Engineer: The target is an isoprenyl transferase from Chloroflexota: MTANPEVSKRSKNGKQSVPNHVAIIMDGNGRWAESRGLDVSEGHHAGFENLKRVVADFAKRGVGYLTLFAFSTENWDRPESEVNGILELAIAVIAHEAQQLHENGVRIKHLGQVDRLSPELRDELEQAVEMTAKNTGLTLGIAFDYGGRAEITYAVRQLIADGVPIDEIDESKFAEYLYTTDMPDVDLLIRTGGDFRISNFLLWQTAYSEFYSSETCWPDFFGEQVDQAFESFNERQRRFGKRI

The starting design is a 63-residue minibinder: ELTREELAKAFTEEFDKLYKEARKELDEAADDGDDDGADAIMAFLQFLEMLYMLVMTIMAVTD

Predicted starting complex, target first:
């Protein structure tokens, strides 16, 4: 599953441009399950099945960058013995998949803090990022332990720590301090599940994005639903140009 | 020395177990009017969802 970032921009024919960087707030798994009388965990399983479809579809369409956001929180409190089992399994899966990620040509980017992850999970995630860093296929941004306000304030502190002169601080320089420094800004931001808000996702990177809010819950957001989002993006680009 | 499929299954089963247990605890906290307990349980559910999505995103890309 690979995509050339340069191919995912507007087509020369003008009518079928594909957004280069798509960001998705994947919402609605719980509501999808509840409306069907299913356990909420079944909604997350269905969301995963859809993720497989959408990643393959976006790669086939030539999307260069896909950034995914699942809501995160910092304030849970559980004994280590209760969570160590699932953390060890997560680490084992990531370690097992790392070589296949690399062979598929996918570049993994982590957007978020690493200092609050268990050391073992952090190391496995960083290893996957480093192993895939030079790959030229689809770039997959994973917003894990991410907050847009926190990203911005951290970037400010780093600018100050580096002693960047005031006269050199512009949008381009500031963007170098974000998790997305080697990624283009978001062309299309999609939120599924019916809400029309950003929820602290990619606050800087979406400044000029087209925003598409879908009533469809994440597990059902594929095929024609993706077509409608891309169609909306193309229509807005034709009428308003890329500044809108 | 588990295969890819056995690892994924073990992870998913552990997620399902913890998630269902935490959902049950949330219902009990809500029935008891324990707002602080309910908030902590919701945070844990969100952590589990986030961990599930991280792992499954990586698997989706290698699939």
């Amino acid at each position: 599953m690979t995509a050339n970032p340069e191919v995912s921009k507007r087509s020369k024919n003008g009518k079928q441009s594909v957004p280069n960087h798509v960001a998705i707030i994947m919402d609605g798994n719980g509501r999808w399950a509840e409306s069907r009388g299913l356990d909420v965990s079944e909604g997350h399983h269905a969301g995963f099945e859809n993720l497989k479809r959408v990643v393959a579809d976006f790669a086939k369409r030539g999307v260069g960058y896909l950034t995914l956001f699942a809501f995160s929180t910092e304030n849970w409190d559980r004994p280590e013995s209760e969570v160590n089992g699932i953390l060890e399994l997560a680490i084992a899966v990531i370690a097992h998949e790392a070589q296949q990620l690399h062979e598929n040509g996918v570049r993994i980017k982590h957007l978020g803090q690493v200092d609050r992850l268990s050391p073992e999970l952090r190391d496995e995630l960083e290893q996957a990022v480093e192993m895939t860093a030079k790959n030229t296929g689809l770039t997959l941004g994973i917003a894990f332990d991410y907050g847009g306000r926190a990203e911005i304030t951290y970037a400010v502190r780093q600018l100050i720590a580096d002693g960047v002169p005031i006269d050199e601080i512009d949008e381009s320089k500031f963007a170098e301090y974000l998790y997305t420094t080697d990624m283009p800004d978001v062309d299309l931001l999609i939120r599924t599940g019916g809400d029309f808000r950003i929820s602290n996702f990619l606050l800087w990177q979406t400044a000029y994005s087209e925003f598409y809010s879908s009533e469809t819950c994440w597990p059902d957001f594929f095929g024609e639903q993706v077509d409608q989002a891309f169609e909306s993006f193309n229509e807005r680009q034709r009428r308003f140009g890329k500044r809108i | 020395e588990l295969t890819r499929e056995e690892l994924a299954k073990a992870f998913t089963e552990e997620f399902d177990k913890l998630y269902k247990e935490a959902r049950k605890e949330l219902d009990e906290a809500a029935d008891d009017g324990d707002d602080d307990g309910a908030d902590a349980i919701m945070a844990f559910l969100q952590f589990l969802e986030m961990l599930y999505m991280l792992v499954m995103t990586i698997m989706a890309v290698t699939d």

How does it sit?

Analyst: All the structures and binding outcomes here are computed predictions, not measurements. The binder has two helices. The first lies against target H44, H45, I86 and L89. The second runs from target W76, past F144 and I142, to L101 and K52. The interface is mostly hydrophobic, with salt bridges from binder R4 to target E97 and binder E25 to target R78.

Engineer: Take F47W with M50Q. In the second helix, F47 rests on target W76, and M50 on target S72 and F144. Is this mutant predicted to be neutral for binding?

Analyst: No, it's predicted to be beneficial, and becomes the baseline. W47 keeps target W76 and adds V83, L87 and F144. Q50 hydrogen-bonds to target S72 and the backbone of A70 and D145. The larger ring probably fills spare room while the amide satisfies polar groups, though the pair shares the credit.

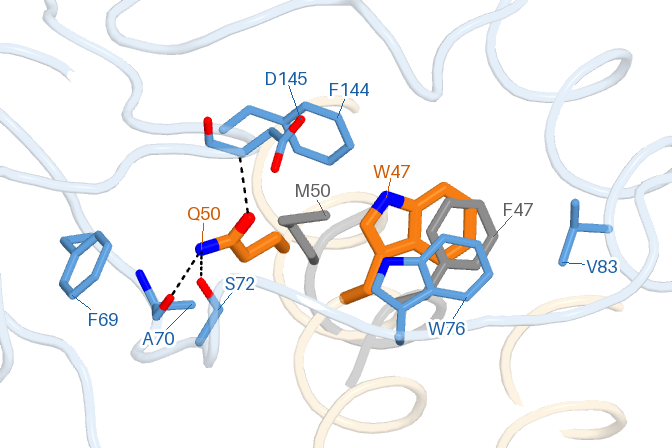
M50Q and F47W near target A70, S72, W76, V83, F144 and D145, with old side chains gray, new ones orange and target residues blue. These views use one predicted model apiece and draw its polar contacts as dashes; the description keeps to bonds found in a majority of the models.

Engineer: F11, in the first helix, touches target I86, L89 and A90, and F44, in the second, touches target W76, R78 and V83. Would it be true that F11L with F44Q impairs predicted recognition?

Analyst: True, predicted recognition suffers. L11 loses target A90, and Q44 trades its old partners for target P79. Reduced packing could explain it, but either mutation might be responsible.

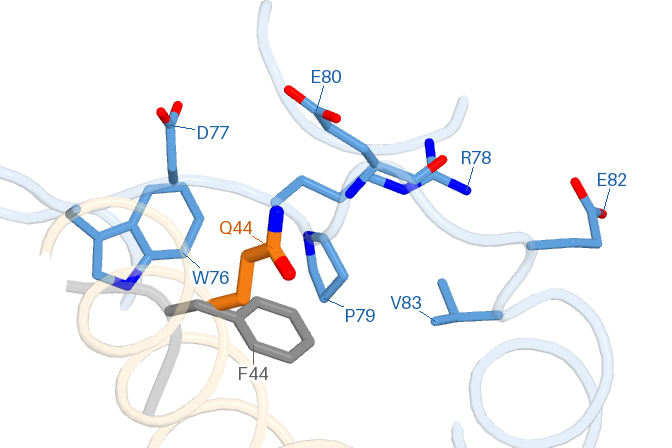
F44Q beside target W76, R78, P79 and V83.

Engineer: W47 sits among target W76, V83, L87 and F144, and I58, late in the same helix, meets target I94 and E97. Does W47A with I58K give stronger predicted binding than the baseline?

Analyst: No, predicted binding weakens sharply. The mutant can't be placed reliably, so its contacts are unknown. Removing a large ring and putting a charge beside hydrophobic surface could each be costly.

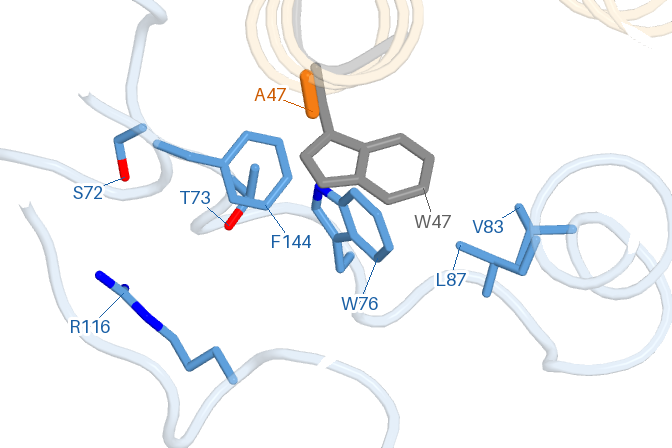
W47A with target W76, V83, L87 and F144.

Engineer: How do L18K, F44W and E49I together affect the computed favourability of binding? L18 touches target I86, F44 lies on target W76, R78 and V83, and E49 hydrogen-bonds to target H44.

Analyst: It goes down. K18 leaves target I86 for E82, W44 keeps the same partners, and I49 touches target H44 without a hydrogen bond. Losing that bond or the leucine's packing may outweigh any benefit of the bigger ring.

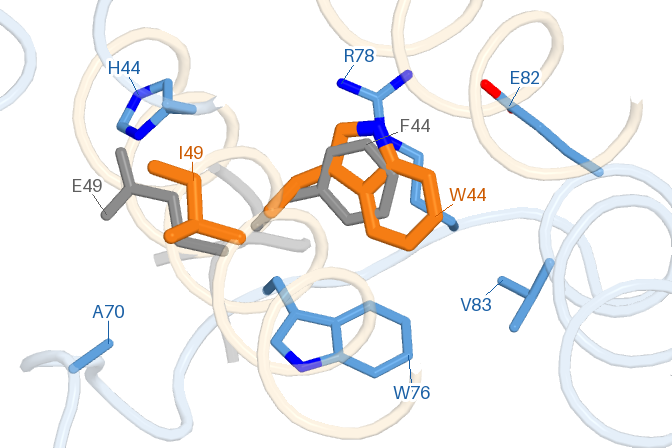
F44W and E49I with target H44, W76, R78 and V83.

Engineer: E14 lies along target I86 and L89, A43 touches target W76, and the C-terminal D63 only grazes target N104 in this model. Is combining E14R, A43M and D63Y expected to be neutral?

Analyst: Yes, about neutral in the prediction, so the baseline stays. R14 and M43 keep their predecessors' partners, and Y63 rests on target K52. Position 14 may pack through its aliphatic stem whatever its charge, although opposing effects could be cancelling.

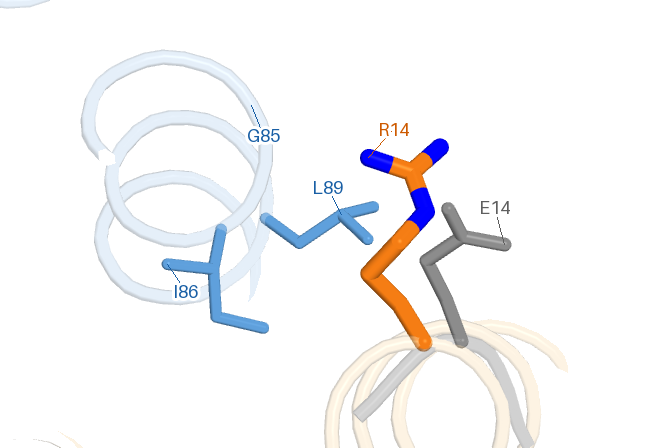
E14R next to target I86 and L89.

Engineer: L7, early in the first helix, contacts target A92 and H96, and A43 contacts target W76. Suppose I say L7G with A43S impairs predicted recognition. True?

Analyst: True, and the predicted loss is large. G7 only brushes target V93, while S43 still touches target W76. That makes L7G the likelier cause, since glycine removes packing and tends to destabilise helices, but it isn't isolated.

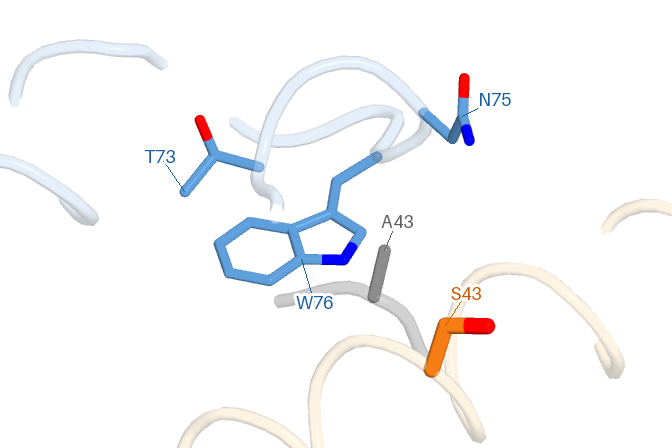
A43S near target T73, N75 and W76.

Engineer: Q50 hydrogen-bonds to target S72 and the backbone of A70 and D145. Does Q50L alone strengthen predicted binding?

Analyst: No, it weakens. L50 lies against target F69, A70 and F71, but its side chain can't form hydrogen bonds. The added hydrophobic contact apparently doesn't make up for them.

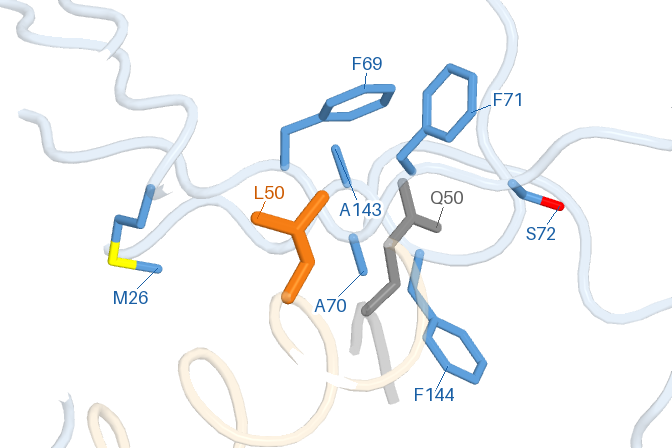
Q50L among target F69, A70, F71, S72 and F144.

Engineer: What happens to computed favourability with A43G and F44E? A43 touches target W76, and F44 covers target W76, R78 and V83.

Analyst: It's essentially unaffected, and the baseline stays. G43 hardly reaches the target, and E44 moves to target P79. The contacts don't explain why those losses are tolerated, but a ring at 44 appears dispensable. That shifts suspicion towards F11L in the earlier pair.

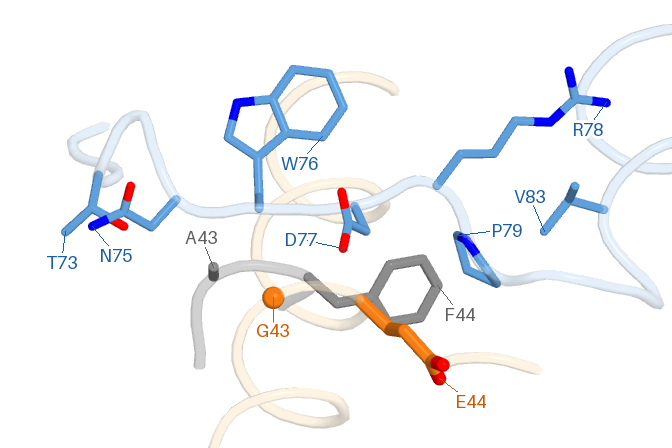
F44E and A43G around target N75, W76, R78 and P79.

Engineer: Is Q50I predicted to be neutral? It replaces the amide bonded to target A70, S72 and D145.

Analyst: No, it's predicted to be severely detrimental. I50 touches target A70, F71, S72 and F144 without the hydrogen bonds, and binder W47 loses target F144. Both hydrophobic replacements suggest a need for polarity here, and isoleucine's branching near the backbone may crowd the site further.

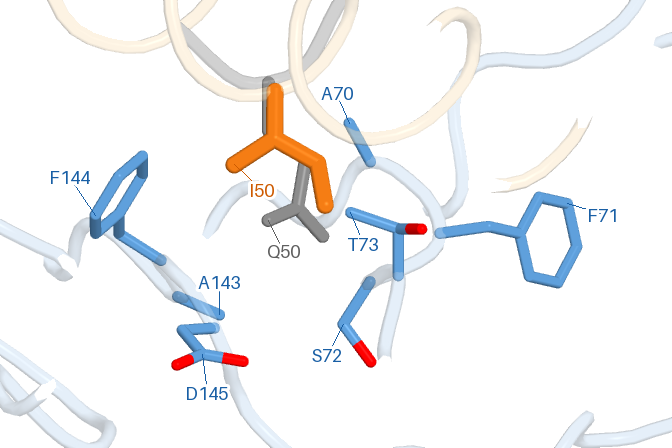
Q50I with target A70, F71, S72, F144 and D145.

Engineer: L2, in the N-terminal loop, scarcely reaches target H96. Is it true that L2M would impair predicted recognition?

Analyst: Not true; predicted recognition improves, and L2M joins the baseline. M2 is just as marginal against target H96, so the contacts offer no explanation.

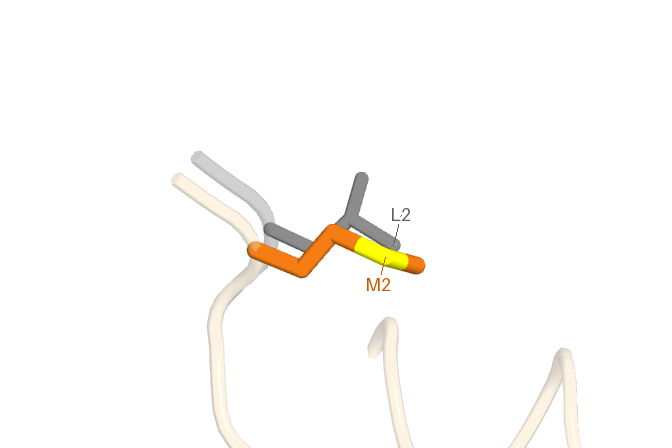
L2M, with no target residue close enough to be drawn.

Engineer: F11 contacts target I86, L89 and A90. A22, in the same helix, grazes target R78, and D63 now forms a salt bridge with target K52. Do F11L, A22H and D63F together beat the baseline's predicted binding?

Analyst: No, it becomes much weaker. L11 again loses target A90, H22 hydrogen-bonds to target E82, and F63 touches target K52 without the salt bridge. Both mutants containing F11L fare worse, which hints that the ring matters, though other mutations accompany it each time.

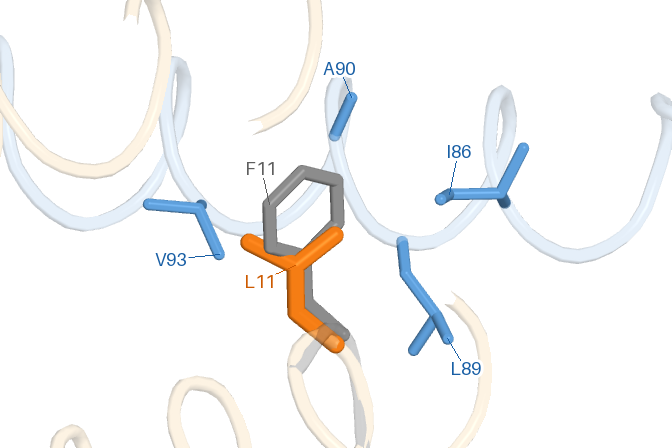
F11L facing target I86, L89, A90 and V93.

Engineer: How does D63R alone affect computed favourability, given that D63 pairs with target K52?

Analyst: It goes down. R63 finds no lasting contact with the target. Repulsion from target K52 is plausible, and fits tyrosine having been tolerated here in a combination.

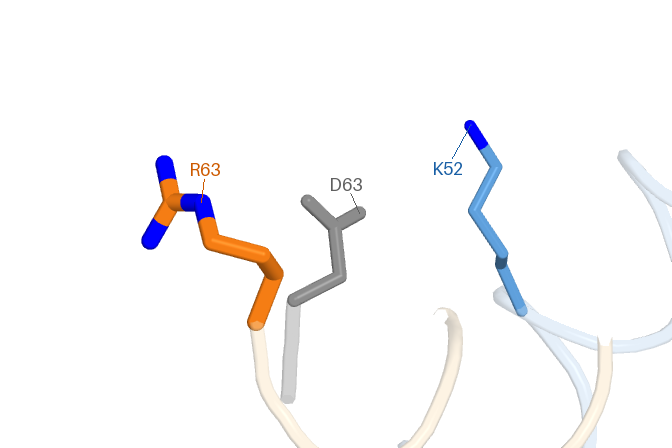
D63R beside target K52.

Engineer: Consider F44Y, M59L and V61A. F44 meets target W76, R78 and V83. Near the second helix's end, M59 touches target F48, V93 and E97, and V61 touches target L101, V106 and L140, with a backbone hydrogen bond to N104. Is the set predicted to be neutral?

Analyst: No, it's beneficial in the prediction, and all three enter the baseline. Y44 and L59 keep the same partners, while A61 retains only the backbone bond. Binder D63 also loses its salt bridge. Alanine and leucine suit helices well, which might help, but the contacts neither explain the gain nor single out a mutation.

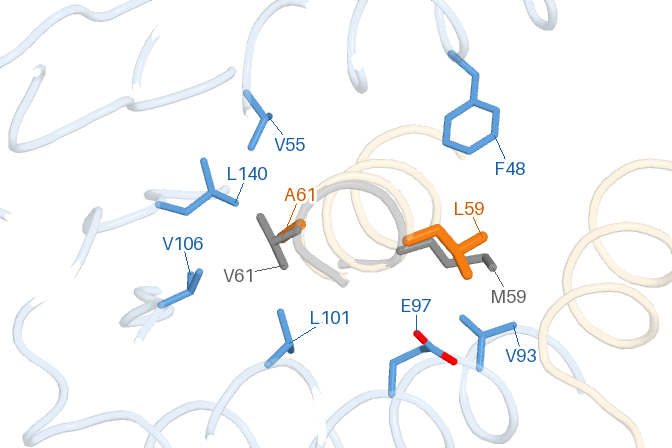
V61A and M59L with target F48, V93, E97, L101, V106 and L140.

Engineer: D63 still rests against target K52. Would D63E impair predicted recognition?

Analyst: No, it stays about level, and the baseline keeps D63. E63 also touches target K52. With the charge conserved, the extra length seems unimportant.

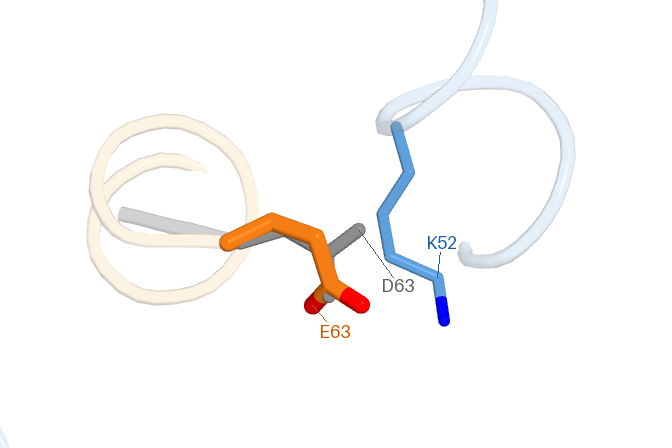
D63E next to target K52.

Engineer: L18 contacts target I86, and M53, midway along the second helix, contacts target M26, L68 and A70. Does L18V with M53P give stronger predicted binding?

Analyst: No, it falls steeply. The binder shifts, with V18 against target E82 and P53 against target M26, F48 and L51. Proline lacks the backbone NH a helix needs, so distortion is likely, though L18V may contribute.

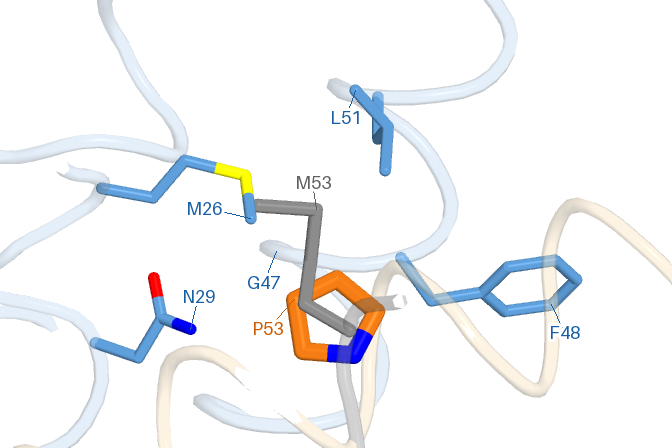
M53P near target M26, F48 and L51, with the old binder laid onto the new pose.

Engineer: Which design comes out best overall?

Analyst: The one carrying L2M, F44Y, F47W, M50Q, M59L and V61A. Its interface is confidently modelled, and its predicted binding is far better than the start's: EMTREELAKAFTEEFDKLYKEARKELDEAADDGDDDGADAIMAYLQWLEQLYMLVMTILAATD

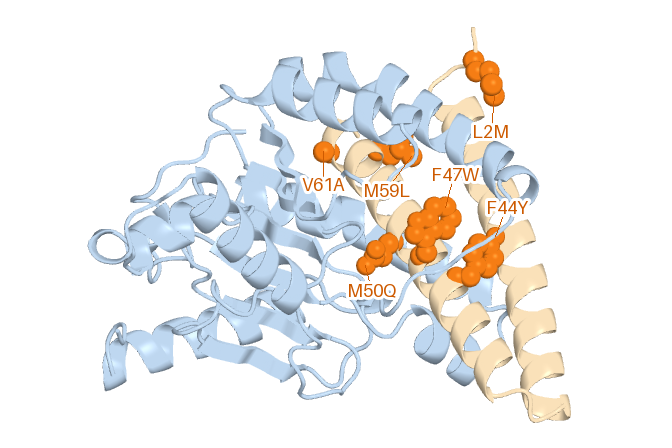
The final complex, with the target pale blue, the binder pale orange and side chains that differ from the start as orange spheres.

Engineer: What does this target want from a binder?

Analyst: The predictions favor a hydrophobic interface around a polar anchor. The clearest evidence is for glutamine at binder position 50, hydrogen-bonding near target S72 and D145. Combined mutations suggest keeping a large aromatic at 47 against target W76, V83 and L87, phenylalanine at 11, hydrophobic side chains at 7, 18, 53 and 58, and a hydrogen-bonding partner for target H44 at 49. Binder L51, L54 and V55 also pack into the interface, but are untested. Positions 14, 43 and 44 look more permissive, and either acid serves at 63.

The predictions disfavor leucine or isoleucine at 50 and arginine facing target K52. With less certainty about the individual mutations, they also argue against glycine at 7, alanine at 47, proline at 53 and lysine at 58.